# Sequential redesign of a two-helix minibinder against an ester cyclase

The target is an ester cyclase from *Shewanella*; the sequence used may be one domain of it.

Target sequence: MSDKETLSPLQQQYVDIFEEHMAAEFEQKSIHDTMATMDNNPYVINIPTLRGGDNYHDVREFYEKEFIGHFPDDMKIEVISKSFNTDLLVTELVMSLSHDQEIPWLLPNVAPTNKKIAFFTIVIVIVNFKDGKVASERIYWDQASVLAQVGLIDEEKLPVNGQGCVHKLLELVKSRA

Starting minibinder sequence, the first baseline: MYEDILEDLYEYYAELEEEYLNTDEGDTEKREELAKDLKDTAKNIERVAEMNVLMNEFLAAKQ

Modelled complex:
């Protein structure tokens, strides 16, 4: 029987702040509440698409115009692991969604197809904190995997893996649990 | 975890089947397009069903 892992007060604070931030984005769908969790000089960057903002106003504009309310109704997120450093929380997660609408932050300038295609991707979110606020977010995923799953590139001809990336991750993590 | 996604895909598959059956047999281009969409959707259903099982097992083991 393994010992239960206990978070330090600071680690728990970071988790709480980030969970509040995510709830504002996905549950409340509130630009106001999202920005209330953020530093006065934040940045957000979705690395594969370069969408985001580099100050308070531009981050707010990104959330308003490209992110909050611009994700499929069936979008789900499951956390796989969390890791900490002094002022940093790294969250590893699996995101699932359908490409049945335009998704500007993930697939900019790609029109939805008349085909309902559900897909899955591993996402890494790196959050830095300052004075109890989200100071920055860096978001990573495998864009080649996403493009293969929605049918825009051919995984039989390229060294890419669609859903198999997530399948293998979950299998390996489970095997060491 | 992904049961509602599967339900949506099954509904979409049924819509494609109905359209295929209602498309004139002489419209071979449209019928070929629909047949491909049916095959792709069936493959997606299979893949989402596999992921649903795997994720539910992962979540159960995490407890």
């Amino acid at each position: 029987m393994s010992d239960k892992e206990t978070l330090s007060p600071l680690q728990q604070q970071y988790v709480d702040i980030f969970e509040e931030h995510m709830a504002a984005e996905f549950e409340q769908k509130s630009i106001h509440d999202t920005m209330a969790t953020m530093d006065n000089n934040p940045y957000v960057i979705n690395i594969p698409t370069l969408r985001g903002g580099d100050n308070y106003h531009d981050v707010r504009e990104f959330y308003e115009k490209e992110f909050i309310g611009h994700f499929p109704d069936d979008m789900k997120i499951e956390v796989i692991s969390k890791s900490f450093n002094t002022d940093l929380l790294v969250t590893e997660l699996v995101m699932s969604l359908s490409h049945d609408q335009e998704i500007p932050w993930l697939l900019p300038n790609v029109a939805p197809t008349n085909k309902k295609i559900a897909f899955f991707t591993i996402v890494i979110v790196i959050v830095n904190f300052k004075d109890g606020k989200v100071a920055s977010e860096r978001i990573y995923w495998d864009q080649a995997s996403v493009l293969a799953q929605v049918g825009l590139i051919d995984e039989e001809k390229l060294p890419v893996n669609g859903q198999g990336c997530v399948h293998k991750l979950l299998e390996l993590v489970k095997s060491r649990a | 975890m992904y049961e509602d996604i599967l339900e949506d895909l099954y509904e979409y598959y049924a819509e494609l089947e109905e359209e295929y059956l209602n498309t004139d047999e002489g419209d071979t281009e449209k019928r070929e397009e629909l047949a491909k969409d049916l095959k792709d959707t069936a493959k997606n259903i299979e893949r989402v069903a596999e992921m649903n099982v795997l994720m539910n097992e992962f979540l159960a083991a995490k407890q």

Every structure and every outcome described here is computed, not measured, so all statements about binding are predictions.

## 1. Tyr12Trp

Tyr12, on the binder's first helix, lies against the target's Lys115 and Lys116, and its side chain hydrogen-bonds to the backbone of Asn114. The mutation to tryptophan is predicted to be tolerated: the design ranks level with the baseline, which stays unchanged. Trp12 gives up these contacts and rests on target Ile117 instead. Nearby, binder Ile5 gains Ala118 and Phe120, while binder Asp37 loses its salt bridge with Lys115. A plausible reading is that the new apolar contacts offset the lost polar ones.

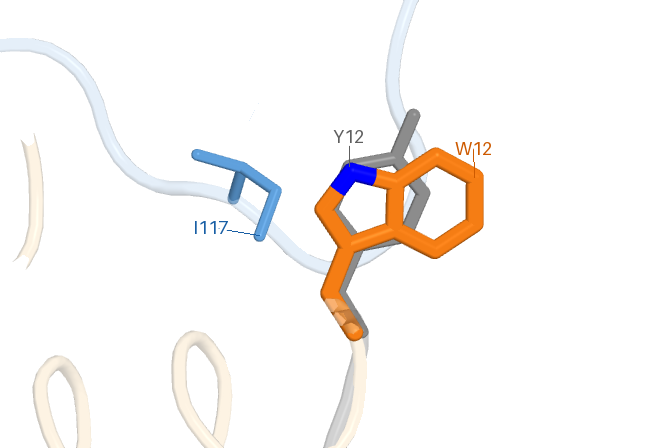
Tyr12Trp beside target Ile117, with the old binder laid onto the new pose; the old side chain is gray, the new one orange and the target residue blue. Dashes in these pictures mark polar contacts in a single prediction; the text counts only contacts that most of the models share.

## 2. Asp37Ser and Asn44Ser

Both mutations fall on the binder's second helix. Asp37 forms a salt bridge with target Lys115; Asn44 lies against Ile117 and hydrogen-bonds through its side chain to the backbone of Ala118. The pair is computed to be unfavorable, and the baseline is kept. Ser37 has no lasting contact with the target, and Ser44 only grazes Lys116. Serine is short and uncharged, so it probably cannot replace either interaction, though the design does not show which loss matters more.

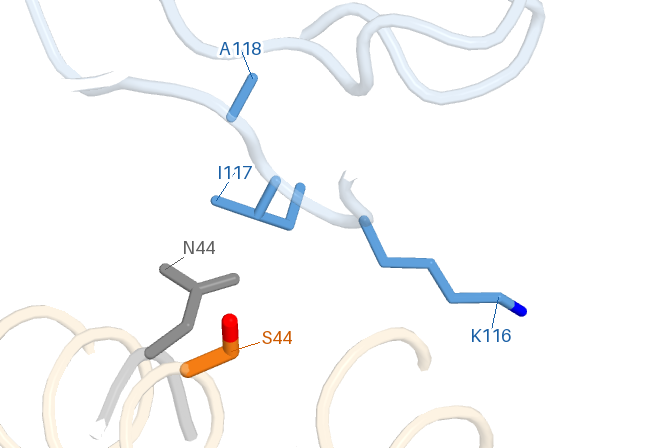
Asn44Ser, with target Lys116, Ile117 and Ala118.

## 3. Ile5Met

Ile5, on the first helix, makes only light contact with the target's Asp74, Lys76, Ser96 and Ala118. Its mutation to methionine ranks higher, and Met5 enters the baseline. The new side chain reaches Leu97 and Ala118. Elsewhere, binder Thr41 gains a hydrogen bond to Asn114, while binder Asp4 loses its salt bridge with Lys76 and Tyr12 its bond to the Asn114 backbone. Methionine's longer, flexible apolar chain probably suits this partly apolar surface better.

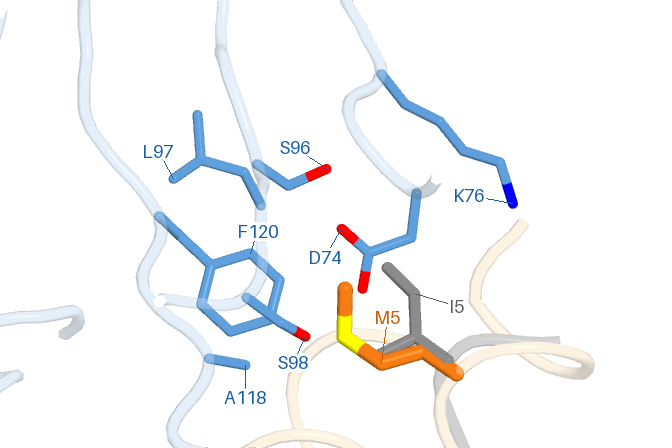
Ile5Met, with target Asp74, Lys76, Ser96, Leu97, Ser98, Ala118 and Phe120.

## 4. Leu9Tyr and Asn44Gln

Leu9, on the first helix, touches target Lys116. Asn44, on the second, sits against Ile117 and hydrogen-bonds to the backbone of Lys116 and Ala118. Together the two mutations are predicted to be advantageous, and both are carried forward. Tyr9 keeps Lys116, adds Ala118, and hydrogen-bonds to Ser98 and to the Ala118 backbone. Gln44 retains Ile117 and the Ala118 backbone bond. Binder Asp8 also gains a salt bridge with Lys116. Tyrosine can combine aromatic contact with hydrogen bonding, which may help here, but the pair does not separate the two contributions.

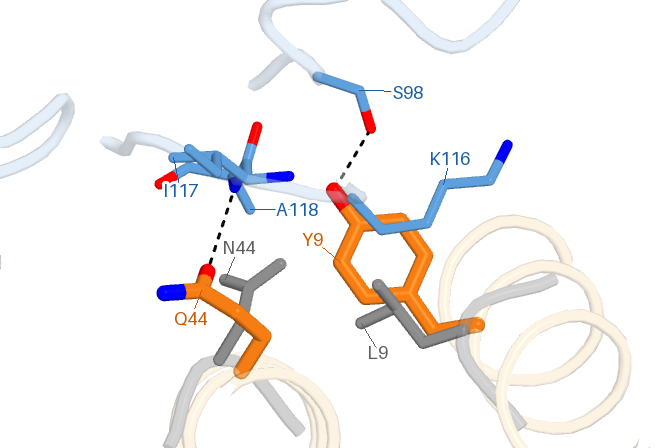
Leu9Tyr and Asn44Gln, with target Ser98, Lys116, Ile117 and Ala118.

## 5. Arg47Asn and Phe58Met

Arg47, midway along the second helix, hydrogen-bonds to target Gln149, Gln163 and the Ala118 backbone. Phe58, near the end of that helix, fills an apolar patch of Ile80, Leu170 and Val173. Changing both is computed to be strongly unfavorable: the design ranks far lower, and the baseline stands. The model no longer places the binder reliably, so no new contacts can be read. Asparagine is shorter and uncharged, and methionine is not aromatic; either loss could contribute, and the design cannot say which dominates.

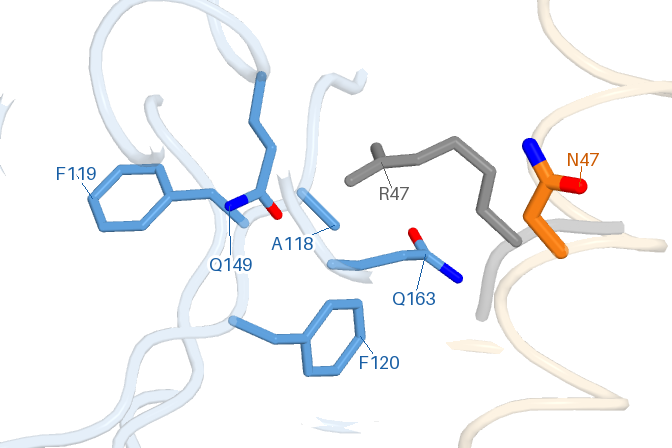
Arg47Asn laid onto the earlier design's pose, with target Ala118, Phe119, Phe120, Gln149 and Gln163.

## 6. Tyr12Phe and Leu54Ala

Tyr12 again covers target Lys115 and Lys116 and hydrogen-bonds to the Asn114 backbone. Leu54, on the second helix, leans on His167. The double mutation ranks higher, and both changes join the baseline. Phe12 keeps the two lysines without the hydrogen bond, and Ala54 makes only slight contact with His167 and Leu170. Binder Arg47 gains contact with Gln149, whereas binder Glu50 loses a hydrogen bond to His167. The listed contacts do not clearly explain the gain, nor can it be assigned to one mutation.

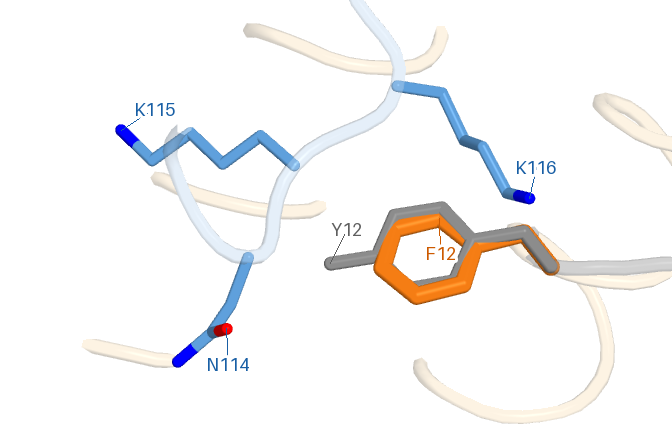
Tyr12Phe, with target Asn114, Lys115 and Lys116.

## 7. Phe12Gln and Met55Ile

Phe12 rests on target Lys115 and Lys116, while Met55, on the second helix, contacts Glu78, Val94 and Leu170. This combination is predicted to be severely damaging, and the baseline is retained. Gln12 has only slight contact with Asn114 and Lys115. Ile55 keeps Glu78 and Leu170 but loses Val94, and the salt bridge from binder Asp8 to Lys116 disappears. Loss of the aromatic ring and of methionine's reach are both possible causes.

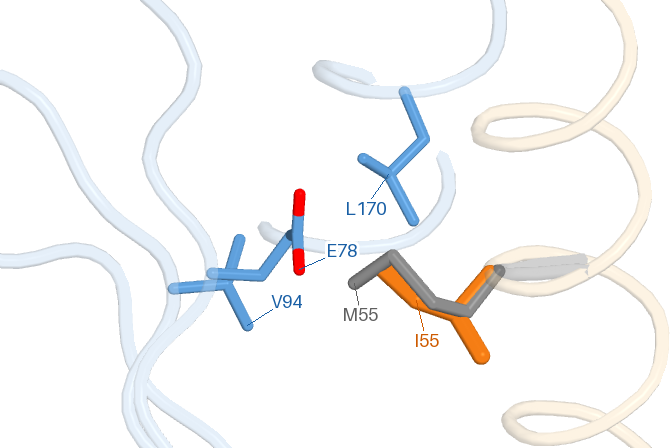
Met55Ile, with target Glu78, Val94 and Leu170.

## 8. Met5Glu and Phe12Tyr

Met5 touches target Leu97, and Phe12 covers Lys115 and Lys116. With glutamate and tyrosine in their places, the design ranks lower and the baseline does not change. Glu5 forms a salt bridge with Lys76 and touches Lys116 and Ile117, but it also brings a like charge close to Asp74. Tyr12 loses steady contact with the target. Repulsion from Asp74 may offset part of the new salt bridge, though the change at position 12 clouds the comparison.

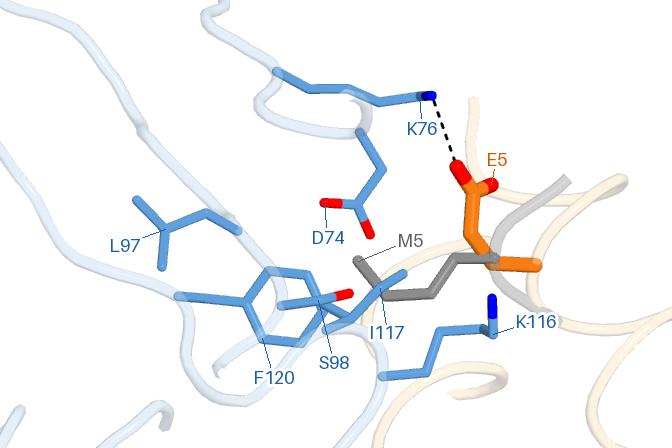
Met5Glu, with target Asp74, Lys76, Leu97, Ser98, Lys116, Ile117 and Phe120.

## 9. Met5His and Tyr9Ala

Here Met5, in contact with target Leu97, becomes histidine, and Tyr9, bonded to Ser98 and the Ala118 backbone, becomes alanine. The pair is computed to be unfavorable, so neither mutation is kept. His5 gains a hydrogen bond to Ser96 and touches Asp74, Lys76, Ala118 and Phe120, whereas Ala9 has little contact with Lys116 and Ile117. Alanine lacks both the ring and the hydroxyl of tyrosine, a loss that the wider contacts of His5 do not appear to repay.

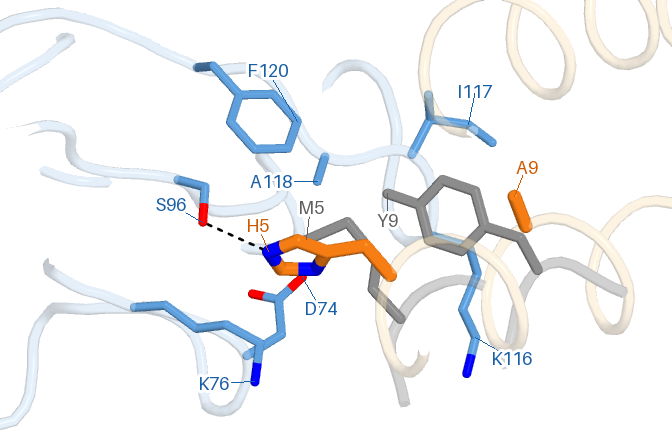
Met5His and Tyr9Ala, with target Asp74, Lys76, Ser96, Lys116, Ile117, Ala118 and Phe120.

## 10. Tyr9Leu

This mutation tests position 9 alone. Tyr9 contacts target Lys116 and Ala118 and hydrogen-bonds to Ser98 and to the Ala118 backbone. Leucine is predicted to be damaging, and tyrosine stays in the baseline. Leu9 only brushes Lys115 and Lys116. Binder Met5 picks up Ala118 and Phe120, but binder Gln44 loses its bond to the Ala118 backbone. Leucine cannot form side-chain hydrogen bonds, which probably accounts for some of the decline.

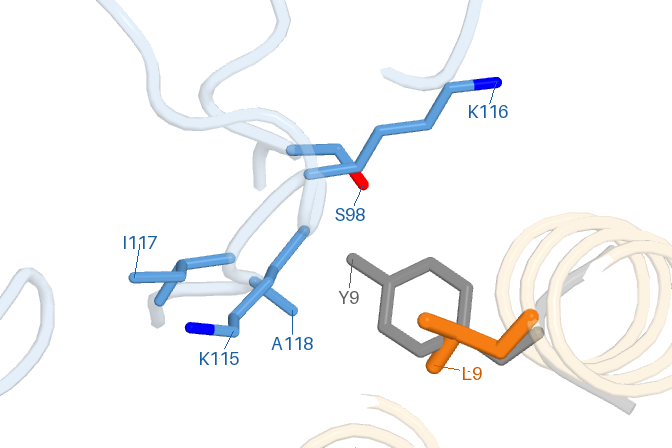
Tyr9Leu, with target Ser98, Lys115, Lys116, Ile117 and Ala118.

## 11. Asp8Asn and Arg47Ile

Asp8, on the first helix, forms a salt bridge with target Lys116. Arg47 hydrogen-bonds to Gln149, Gln163 and the Ala118 backbone. Replacing both ranks lower, and the baseline remains as before. Asn8 makes no lasting contact, and Ile47 keeps only its contact with Gln163. Binder Met5 gains Ser96 and Phe120, evidently without full compensation. Both mutations remove a charge, and isoleucine also removes hydrogen-bonding capacity; their separate effects remain unknown.

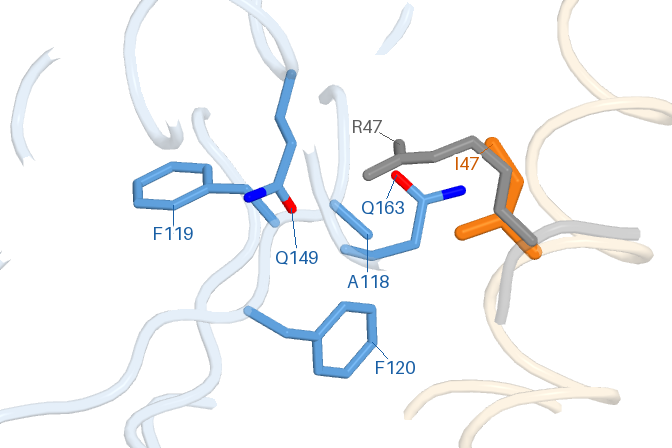
Arg47Ile, with target Ala118, Phe119, Phe120, Gln149 and Gln163.

## 12. Glu50Asp

Glu50, on the second helix, lies at the edge of the interface, with slight contact to target Gln163 and His167. Its shortening to aspartate is predicted to be tolerated: the rank is essentially unchanged, and glutamate stays in the baseline. Asp50 still approaches His167 but not Gln163. The negative charge is preserved and little contact was present to lose, which fits the neutral result.

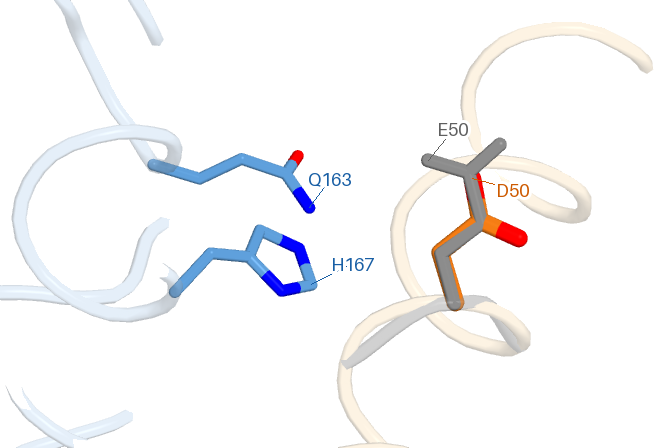
Glu50Asp, with target Gln163 and His167.

## 13. Glu7Ala

Glu7 is on the first helix and has no lasting contact with the target. Mutation to alanine leaves the design level with the baseline, which is not replaced. Ala7 is equally uninvolved. Small shifts occur elsewhere: binder Met1 gains target Glu78, and binder Arg47 loses its packing against Gln149. The neutral outcome is consistent with a side chain outside the interface.

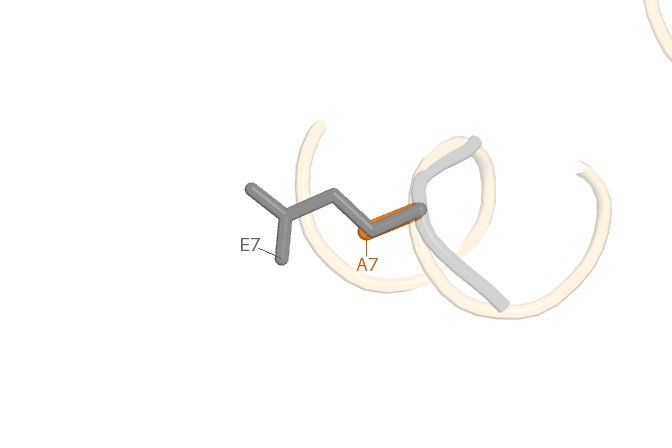
Glu7Ala, with no target residue close enough to be drawn.

## 14. Phe12Gly and Glu57Ala

Phe12 lies over target Lys115 and Lys116, and Glu57, late in the second helix, forms a salt bridge with Lys174. The double mutation is computed to be unfavorable and is not carried forward. Gly12 makes no steady contact, while Ala57 only skims Lys174. One change removes an aromatic side chain and the other a charge opposite a lysine, so both may contribute.

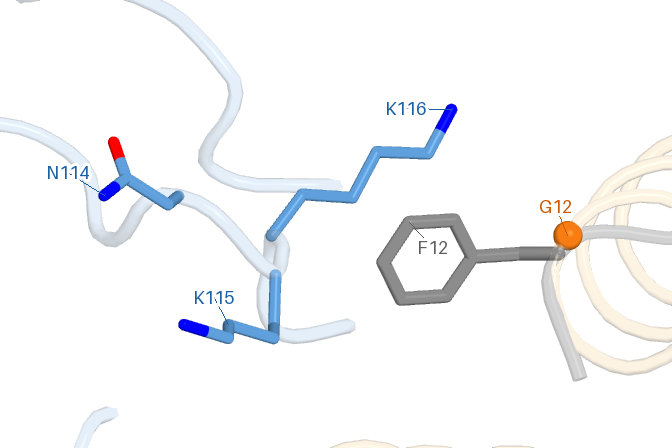
Phe12Gly, with target Asn114, Lys115 and Lys116.

## 15. Tyr2Phe

Tyr2, in the loop before the first helix, contacts target Lys76, Ser96 and Phe120. Removing its hydroxyl ranks lower, and tyrosine is retained. Phe2 touches the same three residues, and the only recorded loss is binder Met5's contact with Leu97. The contacts therefore give little explanation; the hydroxyl seems to matter in a way they do not reveal.

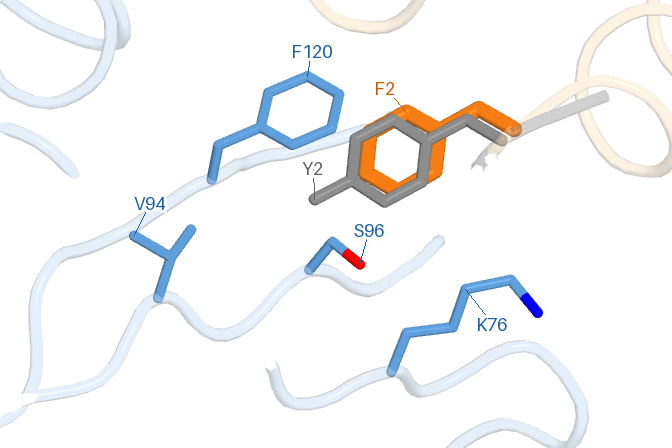
Tyr2Phe, with target Lys76, Val94, Ser96 and Phe120.

## 16. Asp37Gln and Val48Ala

Asp37 pairs with target Lys115, and Val48, on the same helix, presses against Phe120. Their joint replacement is predicted to be severely damaging, leaving the baseline in place. Gln37 has no steady contact, and Ala48 makes only slight ones with Ile117, Ala118 and Gln163. Binder Gln44 gains a hydrogen bond to Asn114, while Met1 loses Lys76 and Met5 loses Leu97. Lost charge and lost apolar bulk are both likely factors, but they cannot be weighed separately.

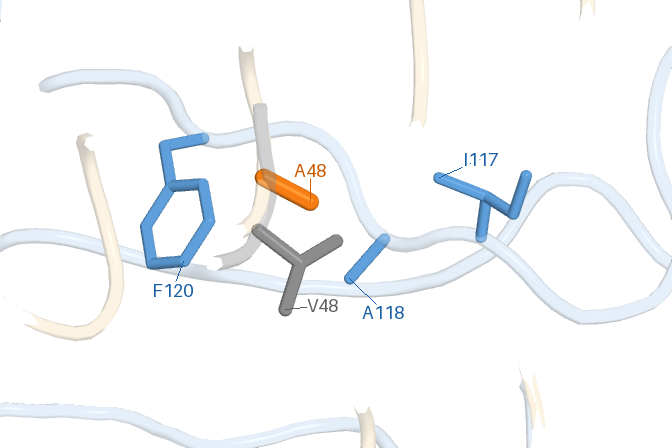
Val48Ala, with target Ile117, Ala118 and Phe120.

## 17. Phe12Asn and Met51Phe

Phe12 covers target Lys115 and Lys116, and Met51, central on the second helix, touches Phe120, Gln163, Val166 and His167. With both changed, the design ranks far lower and the baseline persists. Asn12 has no steady contact. Phe51 keeps Phe120 and Val166 and gains Val94 and Ser96, but loses Gln163 and His167. Binder Asp8 also loses its salt bridge with Lys116. The bulkier, more rigid ring may fit less well than methionine, although the loss of Phe12 could equally contribute.

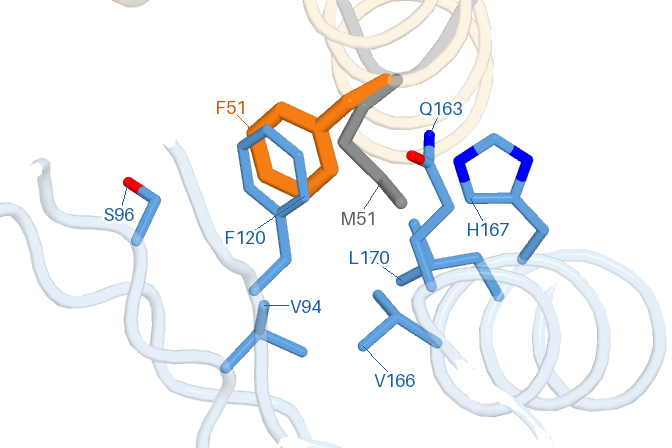
Met51Phe, with target Val94, Ser96, Phe120, Gln163, Val166, His167 and Leu170.

## 18. Glu57Met

Glu57 is changed alone here, removing its salt bridge with target Lys174. The mutation is computed to be strongly unfavorable, and glutamate stays. Met57 has only marginal contact with Lys174, and the salt bridge between binder Asp8 and Lys116 is also lost. The likely reason is that neutral methionine cannot supply the negative charge that faces the lysine.

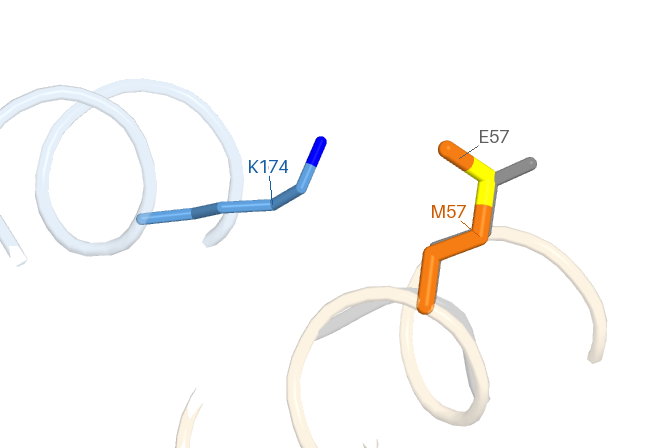
Glu57Met, with target Lys174.

## 19. Asp37Glu and Gln44Asn

Asp37 pairs with target Lys115, while Gln44 contacts Ile117 and hydrogen-bonds to the Ala118 backbone. The two conservative mutations are predicted to be tolerated together, with no clear change in rank, and the baseline is kept. Glu37 has no steady contact. Asn44 touches Lys116 and Ile117 and bonds to the Lys116 backbone instead. Preserved acidity at one position and a preserved amide at the other plausibly explain the neutrality.

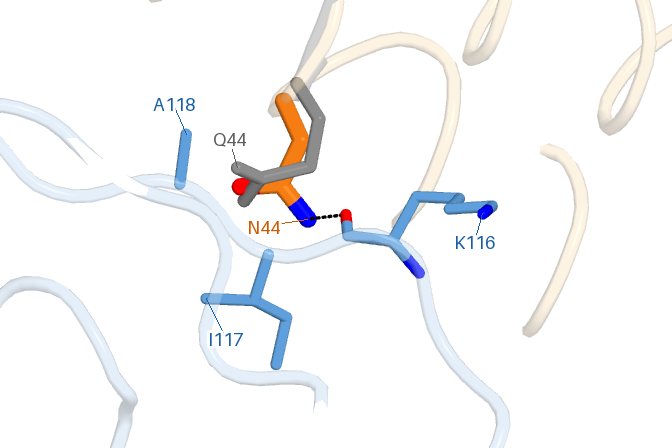
Gln44Asn, with target Lys116, Ile117 and Ala118.

## The best design

The best design is the baseline established by Tyr12Phe and Leu54Ala. It carries Ile5Met, Leu9Tyr, Tyr12Phe, Asn44Gln and Leu54Ala, and ranks far higher than the starting design.

Final minibinder sequence: MYEDMLEDYYEFYAELEEEYLNTDEGDTEKREELAKDLKDTAKQIERVAEMNVAMNEFLAAKQ

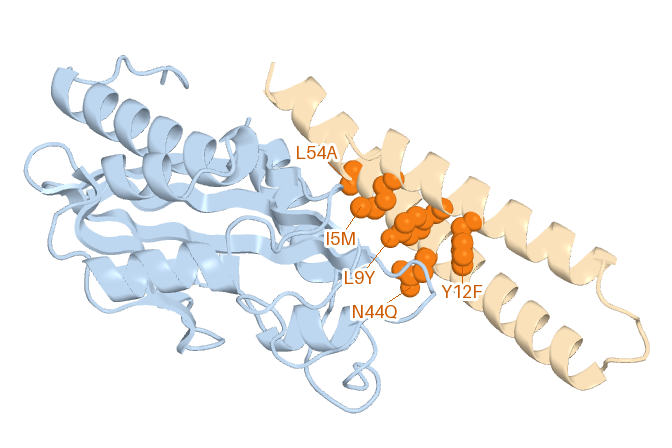
The whole final complex, with the target pale blue, the binder pale orange and the side chains that differ from the start shown as orange spheres.

## What this target favors in a binder

The predictions favor an apolar core on the second helix. Val48, Met51, Met55 and Phe58 meet the target's Phe120, Val94, Ile80, Leu170 and neighboring residues. Replacements at these positions rank far lower, but always alongside another mutation, so the advice to keep their size and shape is provisional.

Around this core, the target's lysines favor acidic partners. Glu57 opposite Lys174 has the clearest support, because its replacement by methionine is damaging alone. Asp8 near Lys116 and an acid at position 37 near Lys115 are reasonable choices, though their evidence comes from paired mutations. Near Asp74, added negative charge is best avoided.

At the Ser98 to Ala118 surface, Tyr9 is favored over leucine in a direct comparison. Met5 is likewise favored over isoleucine. Position 44 appears to want an amide, glutamine or asparagine, rather than serine, and Arg47 is worth keeping for its polar contacts with Gln149, Gln163 and the Ala118 backbone. Tyr2 should keep its hydroxyl, even though the reason is unclear.

Position 12 favors an aromatic residue beside Lys115 and Lys116; glycine, asparagine and glutamine all appear in lower-ranking pairs. The choice among aromatics is less certain. Positions 7 and 50 tolerate the small changes tried and offer more freedom. Overall, the predictions advise against trading a well-placed charge or apolar side chain for a short or neutral substitute, and against judging a mutation by its number of contacts alone.